# Tuning a nanobody against a HicA family toxin

The target was a HicA family toxin from a type II toxin-antitoxin system.

Target sequence: MGALSNVSIAQFRAVLTMLGLRCVRTKGGHEAWQEEGMFRPVIFQTHVDPVPEFIIRSNIRTLGITREEFIRLLNS

Starting nanobody, numbered sequentially rather than by an antibody scheme: QVQLVESGGGLVQAGGSLRLSCAASGFNVEFMSMAWFRRAPGKEREFVAYIKRLSTTTEYTDSVKGRFTISRDHAKNTVSLQMNSLRPEDTAVYYCAKLPVSNPREANYWGQGTRVTVSA

The two are predicted to dock like this:
Amino acid sequence: MGALSNVSIAQFRAVLTMLGLRCVRTKGGHEAWQEEGMFRPVIFQTHVDPVPEFIIRSNIRTLGITREEFIRLLNS
Amino acid sequence: QVQLVESGGGLVQAGGSLRLSCAASGFNVEFMSMAWFRRAPGKEREFVAYIKRLSTTTEYTDSVKGRFTISRDHAKNTVSLQMNSLRPEDTAVYYCAKLPVSNPREANYWGQGTRVTVSA
């Protein structure tokens, strides 16, 4: 489905914030977002807007949430 | 900042009921998996009940199944543990816990606990 094809950087940051993550590092045009207890951070480029869909899918996997859960958060 | 504050503990006779409440701040309880743990005198903290983020899916330790119910109240941003048919062995300090969003093995935030004493 194309439901993830138009997610802005602002929307993505908002979802990460709702999930309790915070930006822990900015380097080389990338942000890394994490919360205590995560094995590895969510990472994305800050100058590519909207966020490419494959980056969203990869980070959903890193977050351990489903596509449906992510969409519910986007619409919150 | 994440804070969890438990309440509702007290002294109750065996066979009685108590409802514990966990007030959360700094996050939305709907979006996080939440759990209750307990620590009896002289013992290690043990898992009691779990409720999955964005879901009504729950899990319980065997000794409380059918007696305890975990639930979430989105409007109050609270998680509750309804404890029925209480037994002396349920005596413990009960802790509310938040789990990280990714599949970690332990809670990353804990409340201070609320004491439950079940008398014969």

Nothing here was measured; every structure and outcome is a computed prediction.

## Round 1: K52R and S102N

We began with K52R in the nanobody's CDR2 and S102N in its CDR3. K52 only grazed the target's E69, while S102 rested against the target's L63.

The pair was predicted to be helpful, and it became our incumbent, the best design so far. R52 formed a salt bridge with E69. N102 kept the L63 contact, added target M38 and hydrogen-bonded to the backbone of target T62. Both side chains probably reached partners their predecessors could not, but this round could not divide the credit.

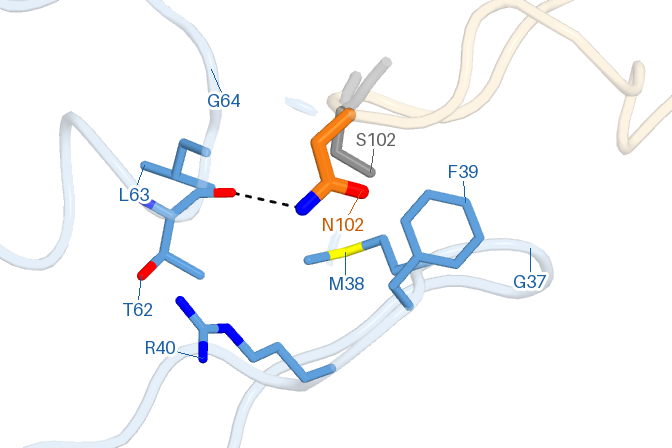
S102N, with the old side chain in gray, the new one in orange and target residues, including M38, T62 and L63, in blue. These views use one predicted model apiece and draw its polar contacts as dashes; a bond that most other predictions lack is treated as absent in the text.

## Round 2: T57D

Next came T57D, at a CDR2 position that had no lasting contact with the target.

The prediction was that this was harmless but no gain, so the incumbent stayed. The aspartate found no steady partner either, and presumably sat too far away for its charge to matter.

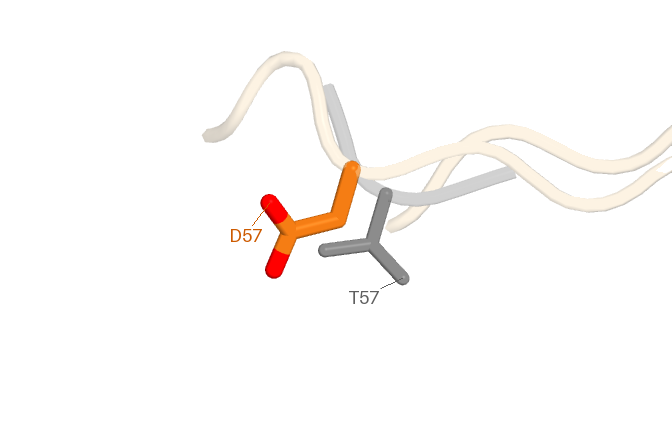
T57D, with no target residue near enough to be drawn.

## Round 3: P100N and N108H

In CDR3, P100N and N108H arrived together. P100 lay against target G37, and N108 hydrogen-bonded to target E35 and the backbone of E36.

They were predicted to be harmful and were dropped. N100 only skimmed E35 and G37. H108 leaned on E35 and E36 and kept the backbone bond, but lost the hydrogen bond to E35. The binder's V101 shifted from target L19 toward E35, while its R52 and R53 gained bonds to the target backbone. Looser packing at 100 or the missing bond at 108 could each have been responsible.

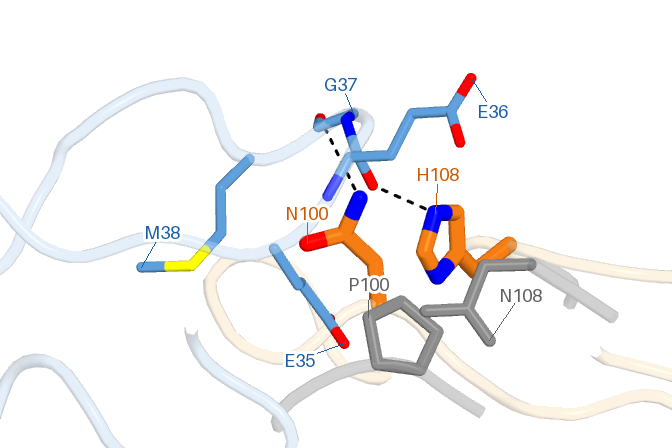
P100N and N108H beside target E35, E36, G37 and M38.

## Round 4: F31Y and N102S

F31Y added a hydroxyl to the CDR1 ring that sat on target M18 and L73. N102S restored serine where asparagine had engaged target M38, L63 and the T62 backbone.

This combination was predicted to be harmful, and we kept the incumbent. Y31 held the same partners, whereas S102 was left with a backbone-to-backbone hydrogen bond to L63. Losing the asparagine's contacts seemed the likelier cause, though a hydroxyl on a hydrophobic patch might also have cost something.

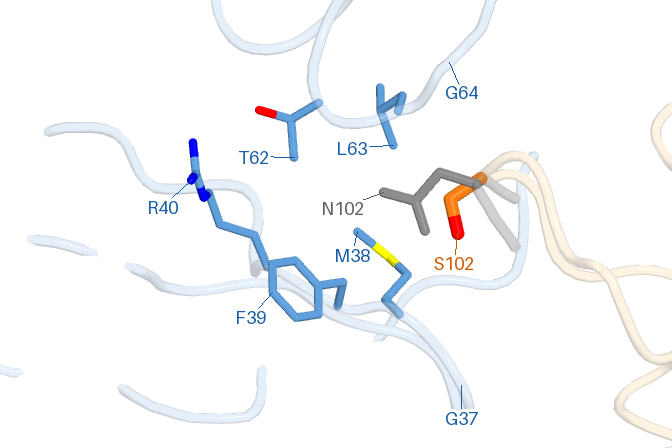
N102S among target residues including M38, T62 and L63.

## Round 5: R52S

What did the binder's R52 contribute? R52S, on its own, shortened the side chain that paired with target E69.

The mutation came out as harmful in the prediction and was discarded. Serine made no stable contact with the target. That suggested the position needed a long, positively charged side chain to reach the glutamate.

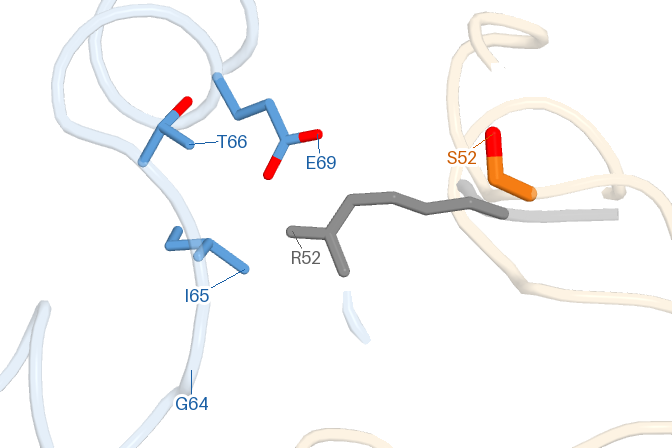
R52S near target G64, I65, T66 and E69.

## Round 6: M32V and N103L

Here M32V in CDR1 was paired with N103L in CDR3. M32 rested on target L19, and N103 hydrogen-bonded to the backbone of target G37.

Together they were predicted to be harmless, without displacing the incumbent. V32 only brushed target M18 and L19, but L103 settled against target F39, and the binder's F31 picked up target S76. Either small losses and gains cancelled, or neither mutation mattered much.

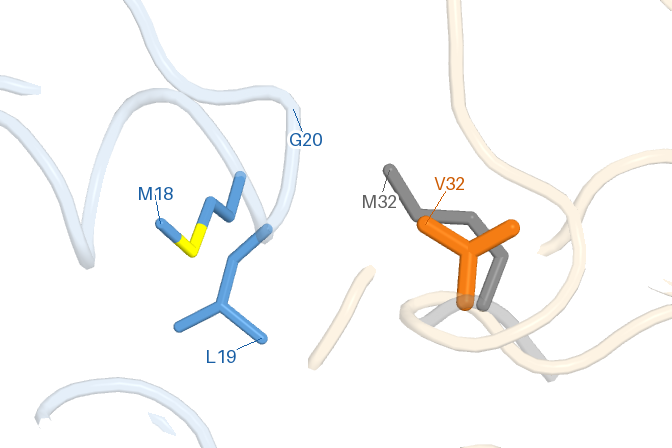
M32V beside target M18, L19 and G20.

## Round 7: M32V and N102F

M32V returned, now with N102F. In the incumbent, M32 touched target L19, while N102 met target M38 and L63 and bonded to the T62 backbone.

Predicted to be harmful, this pair went no further. V32 hardly reached L19. F102 lay against target G37 and M38, giving up L63 and the T62 bond, and the binder's P100 lost its contact with G37. Suspicion fell on the phenylalanine, whose bulky ring could not replace an amide's hydrogen bond.

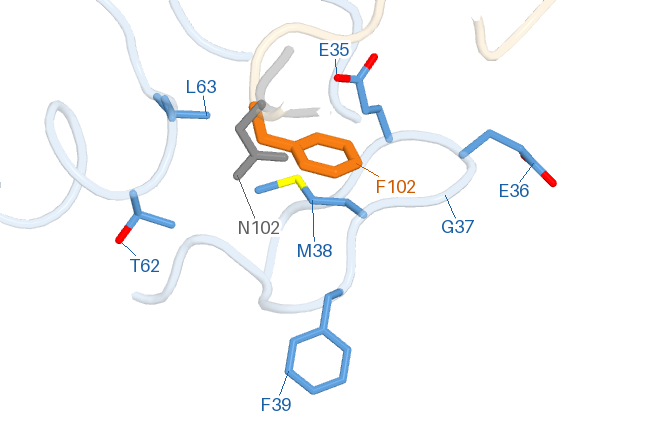
N102F with target residues including G37, M38, T62 and L63.

## Round 8: P100V

P100V replaced the CDR3 proline that sat against G37, in a loop of the target.

This was predicted to be helpful, and the valine joined R52 and N102 in a new incumbent. V100 kept G37 and also reached target M38. A compact, branched hydrophobic group probably suited that methionine, and removing the proline ring may also have let CDR3 settle differently.

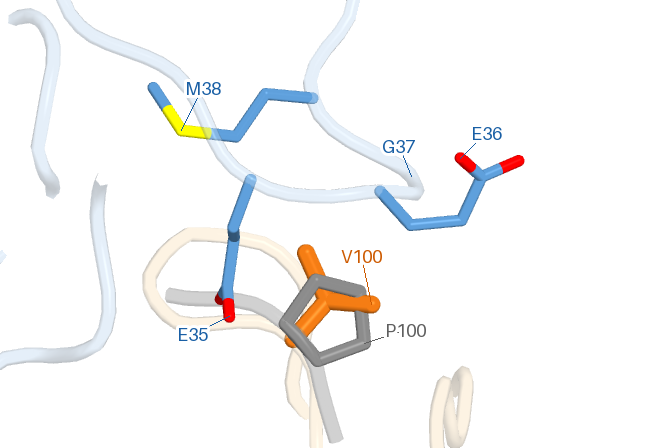
P100V next to target E35, E36, G37 and M38.

## Round 9: R53Y and N102L

We then had R53Y and N102L. R53, in CDR2, lay along target I65 and E69 and formed a salt bridge with the latter. N102 contacted target M38, L63 and the T62 backbone.

The predicted effect was severely harmful, so the incumbent stood. Y53 touched target L19 and I65 and bonded to the L63 backbone, but had no charge to offer E69. L102 retained only L63. The binder's N108 also let go of target E36, although its R52 and N103 gained bonds to the target backbone. The new contacts apparently could not replace the lost polar ones, but neither mutation could be blamed alone.

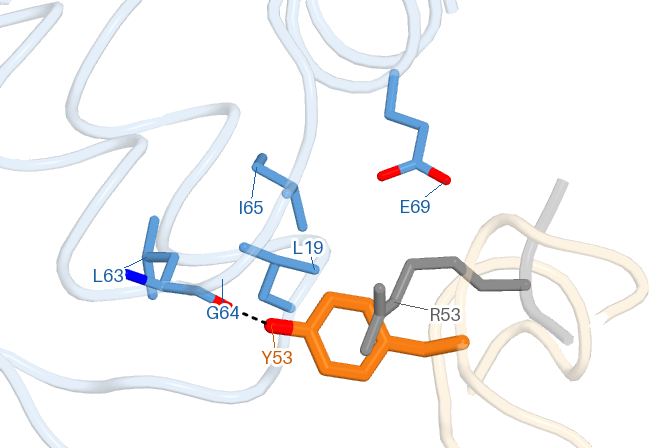
R53Y with target L19, L63, G64, I65 and E69.

## Round 10: L99Y

L99Y put an aromatic ring at a CDR3 position that made only glancing contact with target E35.

It was predicted to be very harmful and was rejected. Y99 itself still only grazed E35, but things changed over in CDR2. R52 lost its salt bridge to target E69, R53 its packing against E69, and L54 its contact with target L73. The binder's N28 and R53 gained bonds to the target backbone. Perhaps the larger ring disturbed the nanobody's loops and tilted the interface; its own target contact did not explain the result.

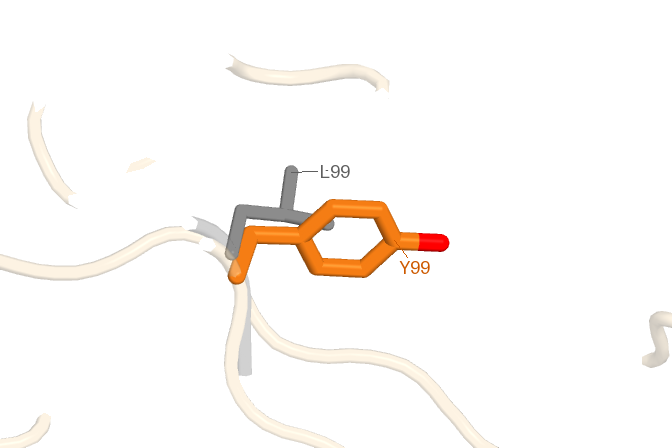
L99Y, with no target residue within drawing distance.

## Round 11: M32V

Now M32V was tried alone, shortening the binder side chain that rested on target L19.

By itself it was predicted to be harmless, and with nothing gained the incumbent kept its methionine. V32 made only faint contact with target M18 and L19, so close packing here seemed dispensable. That also pointed toward N102F as the trouble in round 7, although the incumbent had since changed at position 100.

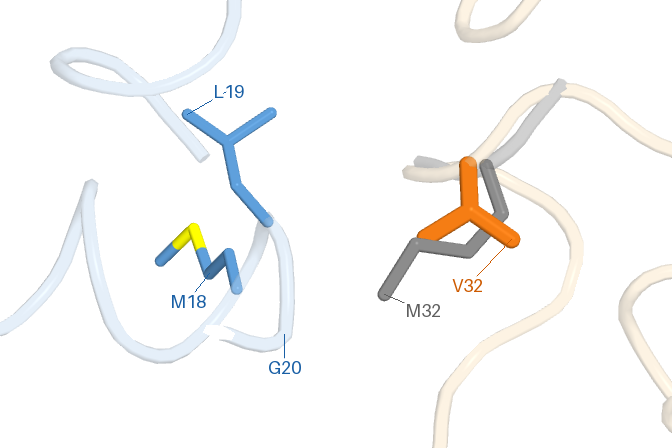
M32V near target M18, L19 and G20.

## Round 12: R52E and R53S

R52E and R53S changed both CDR2 arginines. Each had formed a salt bridge with target E69, and R53 also lay against target I65.

The pair was predicted to be highly harmful and was set aside. The nanobody could not be placed reliably on the target, so we had no new contacts to inspect. Plausibly, removing both positive charges and putting a carboxylate near E69 turned attraction into repulsion.

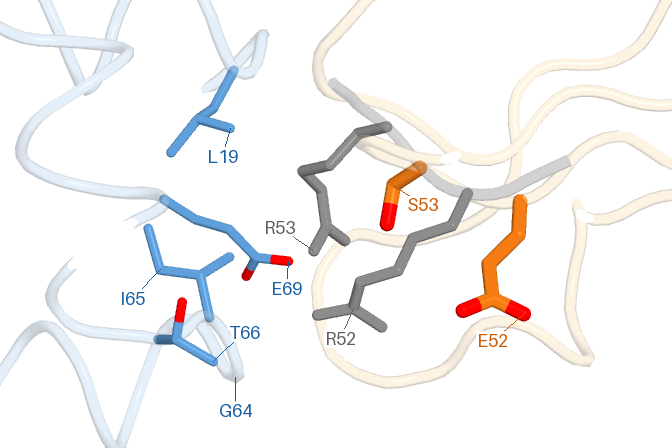
R52E and R53S with target residues including I65 and E69.

## Round 13: M32K

M32K brought a positive charge to the CDR1 position that touched target L19.

The lysine was predicted to be harmful, and methionine stayed. K32 did bond to the L19 backbone and form a salt bridge with target E35. However, the binder's K98 lost its own bridge to E35, and its R53 left target E69 for E35 and the backbones of L19 and L63. Since valine had been tolerated, the likely problem was the added charge rearranging existing pairs. A new salt bridge had to be weighed against those it displaced.

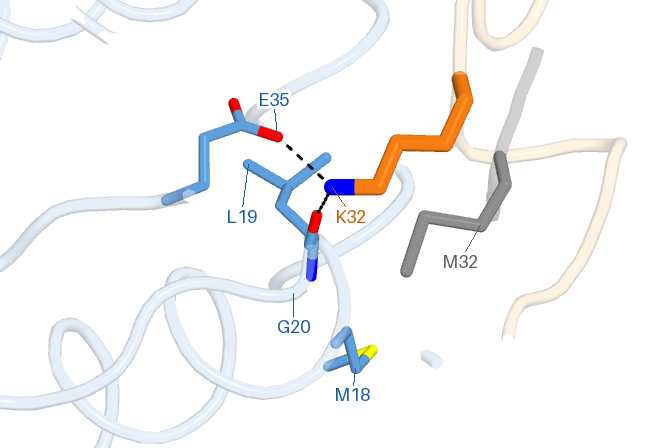
M32K beside target M18, L19, G20 and E35.

## Round 14: F31E and L54D

F31E and L54D made two hydrophobic binder residues acidic. F31 sat on target M18 and L73. L54 lay against target E69, R72 and L73, with its backbone hydrogen-bonded to R72.

The prediction was strongly harmful, leaving the incumbent in place. No trustworthy arrangement of the complex emerged. The carboxylates probably removed hydrophobic packing and brought like charge near E69, though their separate effects remained unknown.

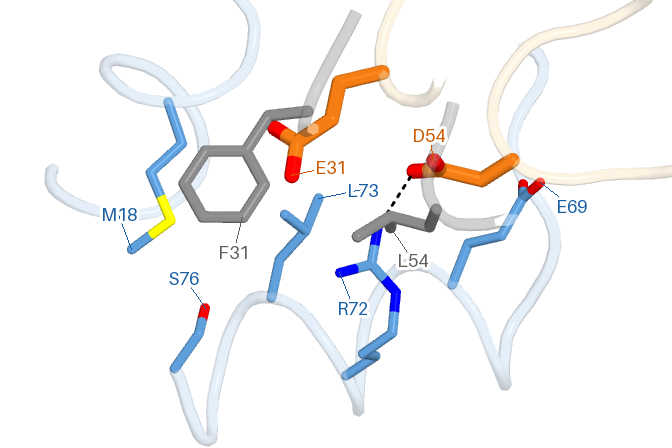
F31E and L54D with target M18, E69, R72, L73 and S76.

## Round 15: S33N

S33N altered a CDR1 serine that had no persistent contact with the target.

It was predicted to be helpful and was carried into a new incumbent. N33 had no steady target partner either, so the contacts did not explain the gain. An effect on the nanobody's own loop shape was possible, but only a guess.

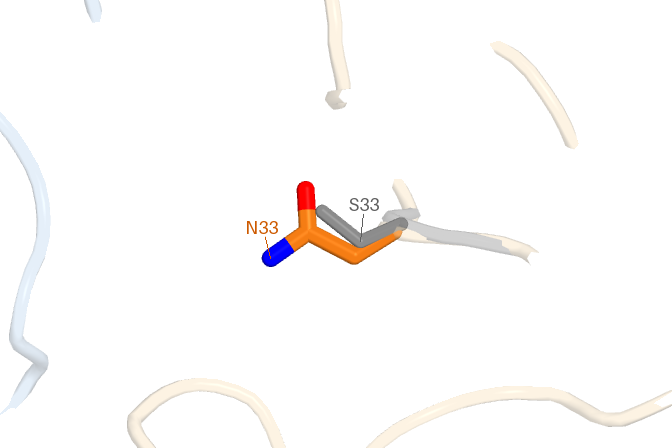
S33N, with no target residue close enough to appear.

## Round 16: V100L

V100L lengthened the CDR3 side chain that nestled against target G37 and M38.

Leucine was predicted to be harmful, so valine remained. L100 touched target E35 and G37 but no longer M38. Its CDR3 neighbours changed too: V101 traded target M38 for L63, N102 lost its bond to the T62 backbone, and N108 stopped packing against E36. The larger side chain seemed to push the loop out of position.

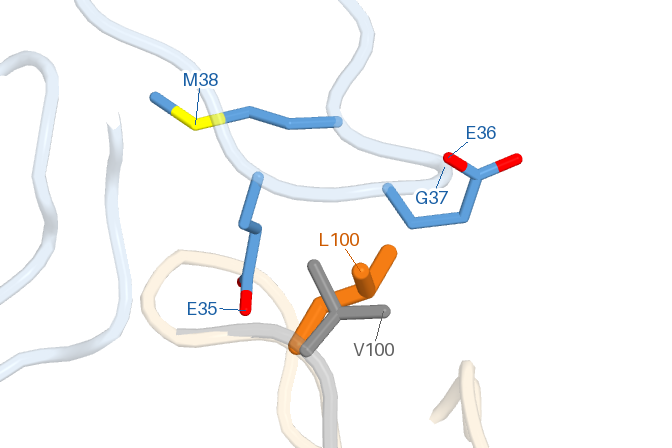
V100L beside target E35, E36, G37 and M38.

## The resulting design and what the predictions favored

The best design was the incumbent from round 15, carrying S33N, K52R, P100V and S102N. It was predicted to be far better than the starting nanobody, and its interface was modelled with confidence.

Final sequence: QVQLVESGGGLVQAGGSLRLSCAASGFNVEFMNMAWFRRAPGKEREFVAYIRRLSTTTEYTDSVKGRFTISRDHAKNTVSLQMNSLRPEDTAVYYCAKLVVNNPREANYWGQGTRVTVSA

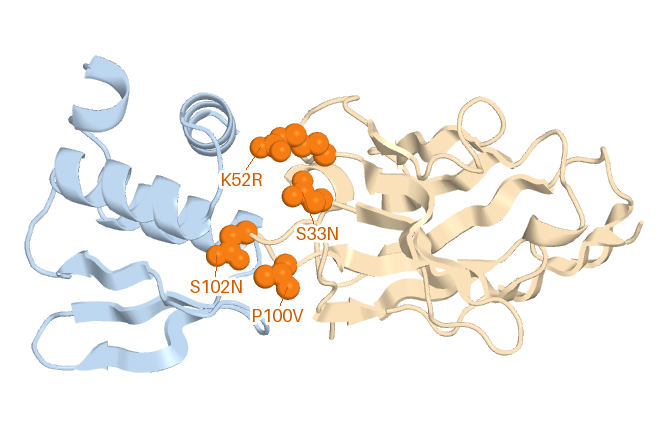
The whole final complex, with the target in pale blue, the binder in pale orange and the side chains that differ from the start as orange spheres.

So what did this target want? First, the predictions favored arginines at binder positions 52 and 53, both paired with target E69. Beside them, they favored hydrophobic F31 and L54 against the helical surface around target M18 and L73. The evidence for 31, 53 and 54 came only from paired mutations.

Second, they favored a closely fitted CDR3: a compact valine at 100 against target G37 and M38, and an asparagine at 102 that could reach the T62 backbone. The binder's K98, V101 and N108 held the target loop at E35 and E36, although 98 and 101 were never varied. Away from direct contact, asparagine was preferred to serine at 33, while valine at the lightly used position 32 and aspartate at 57 were tolerated.

Finally, the predictions argued against stripping positive charge from CDR2, making the hydrophobic contacts acidic, or placing a competing lysine at 32. They also disfavored tyrosine at 99, leucine at 100, and designs that exchanged the amide at 102 for a hydrophobic group.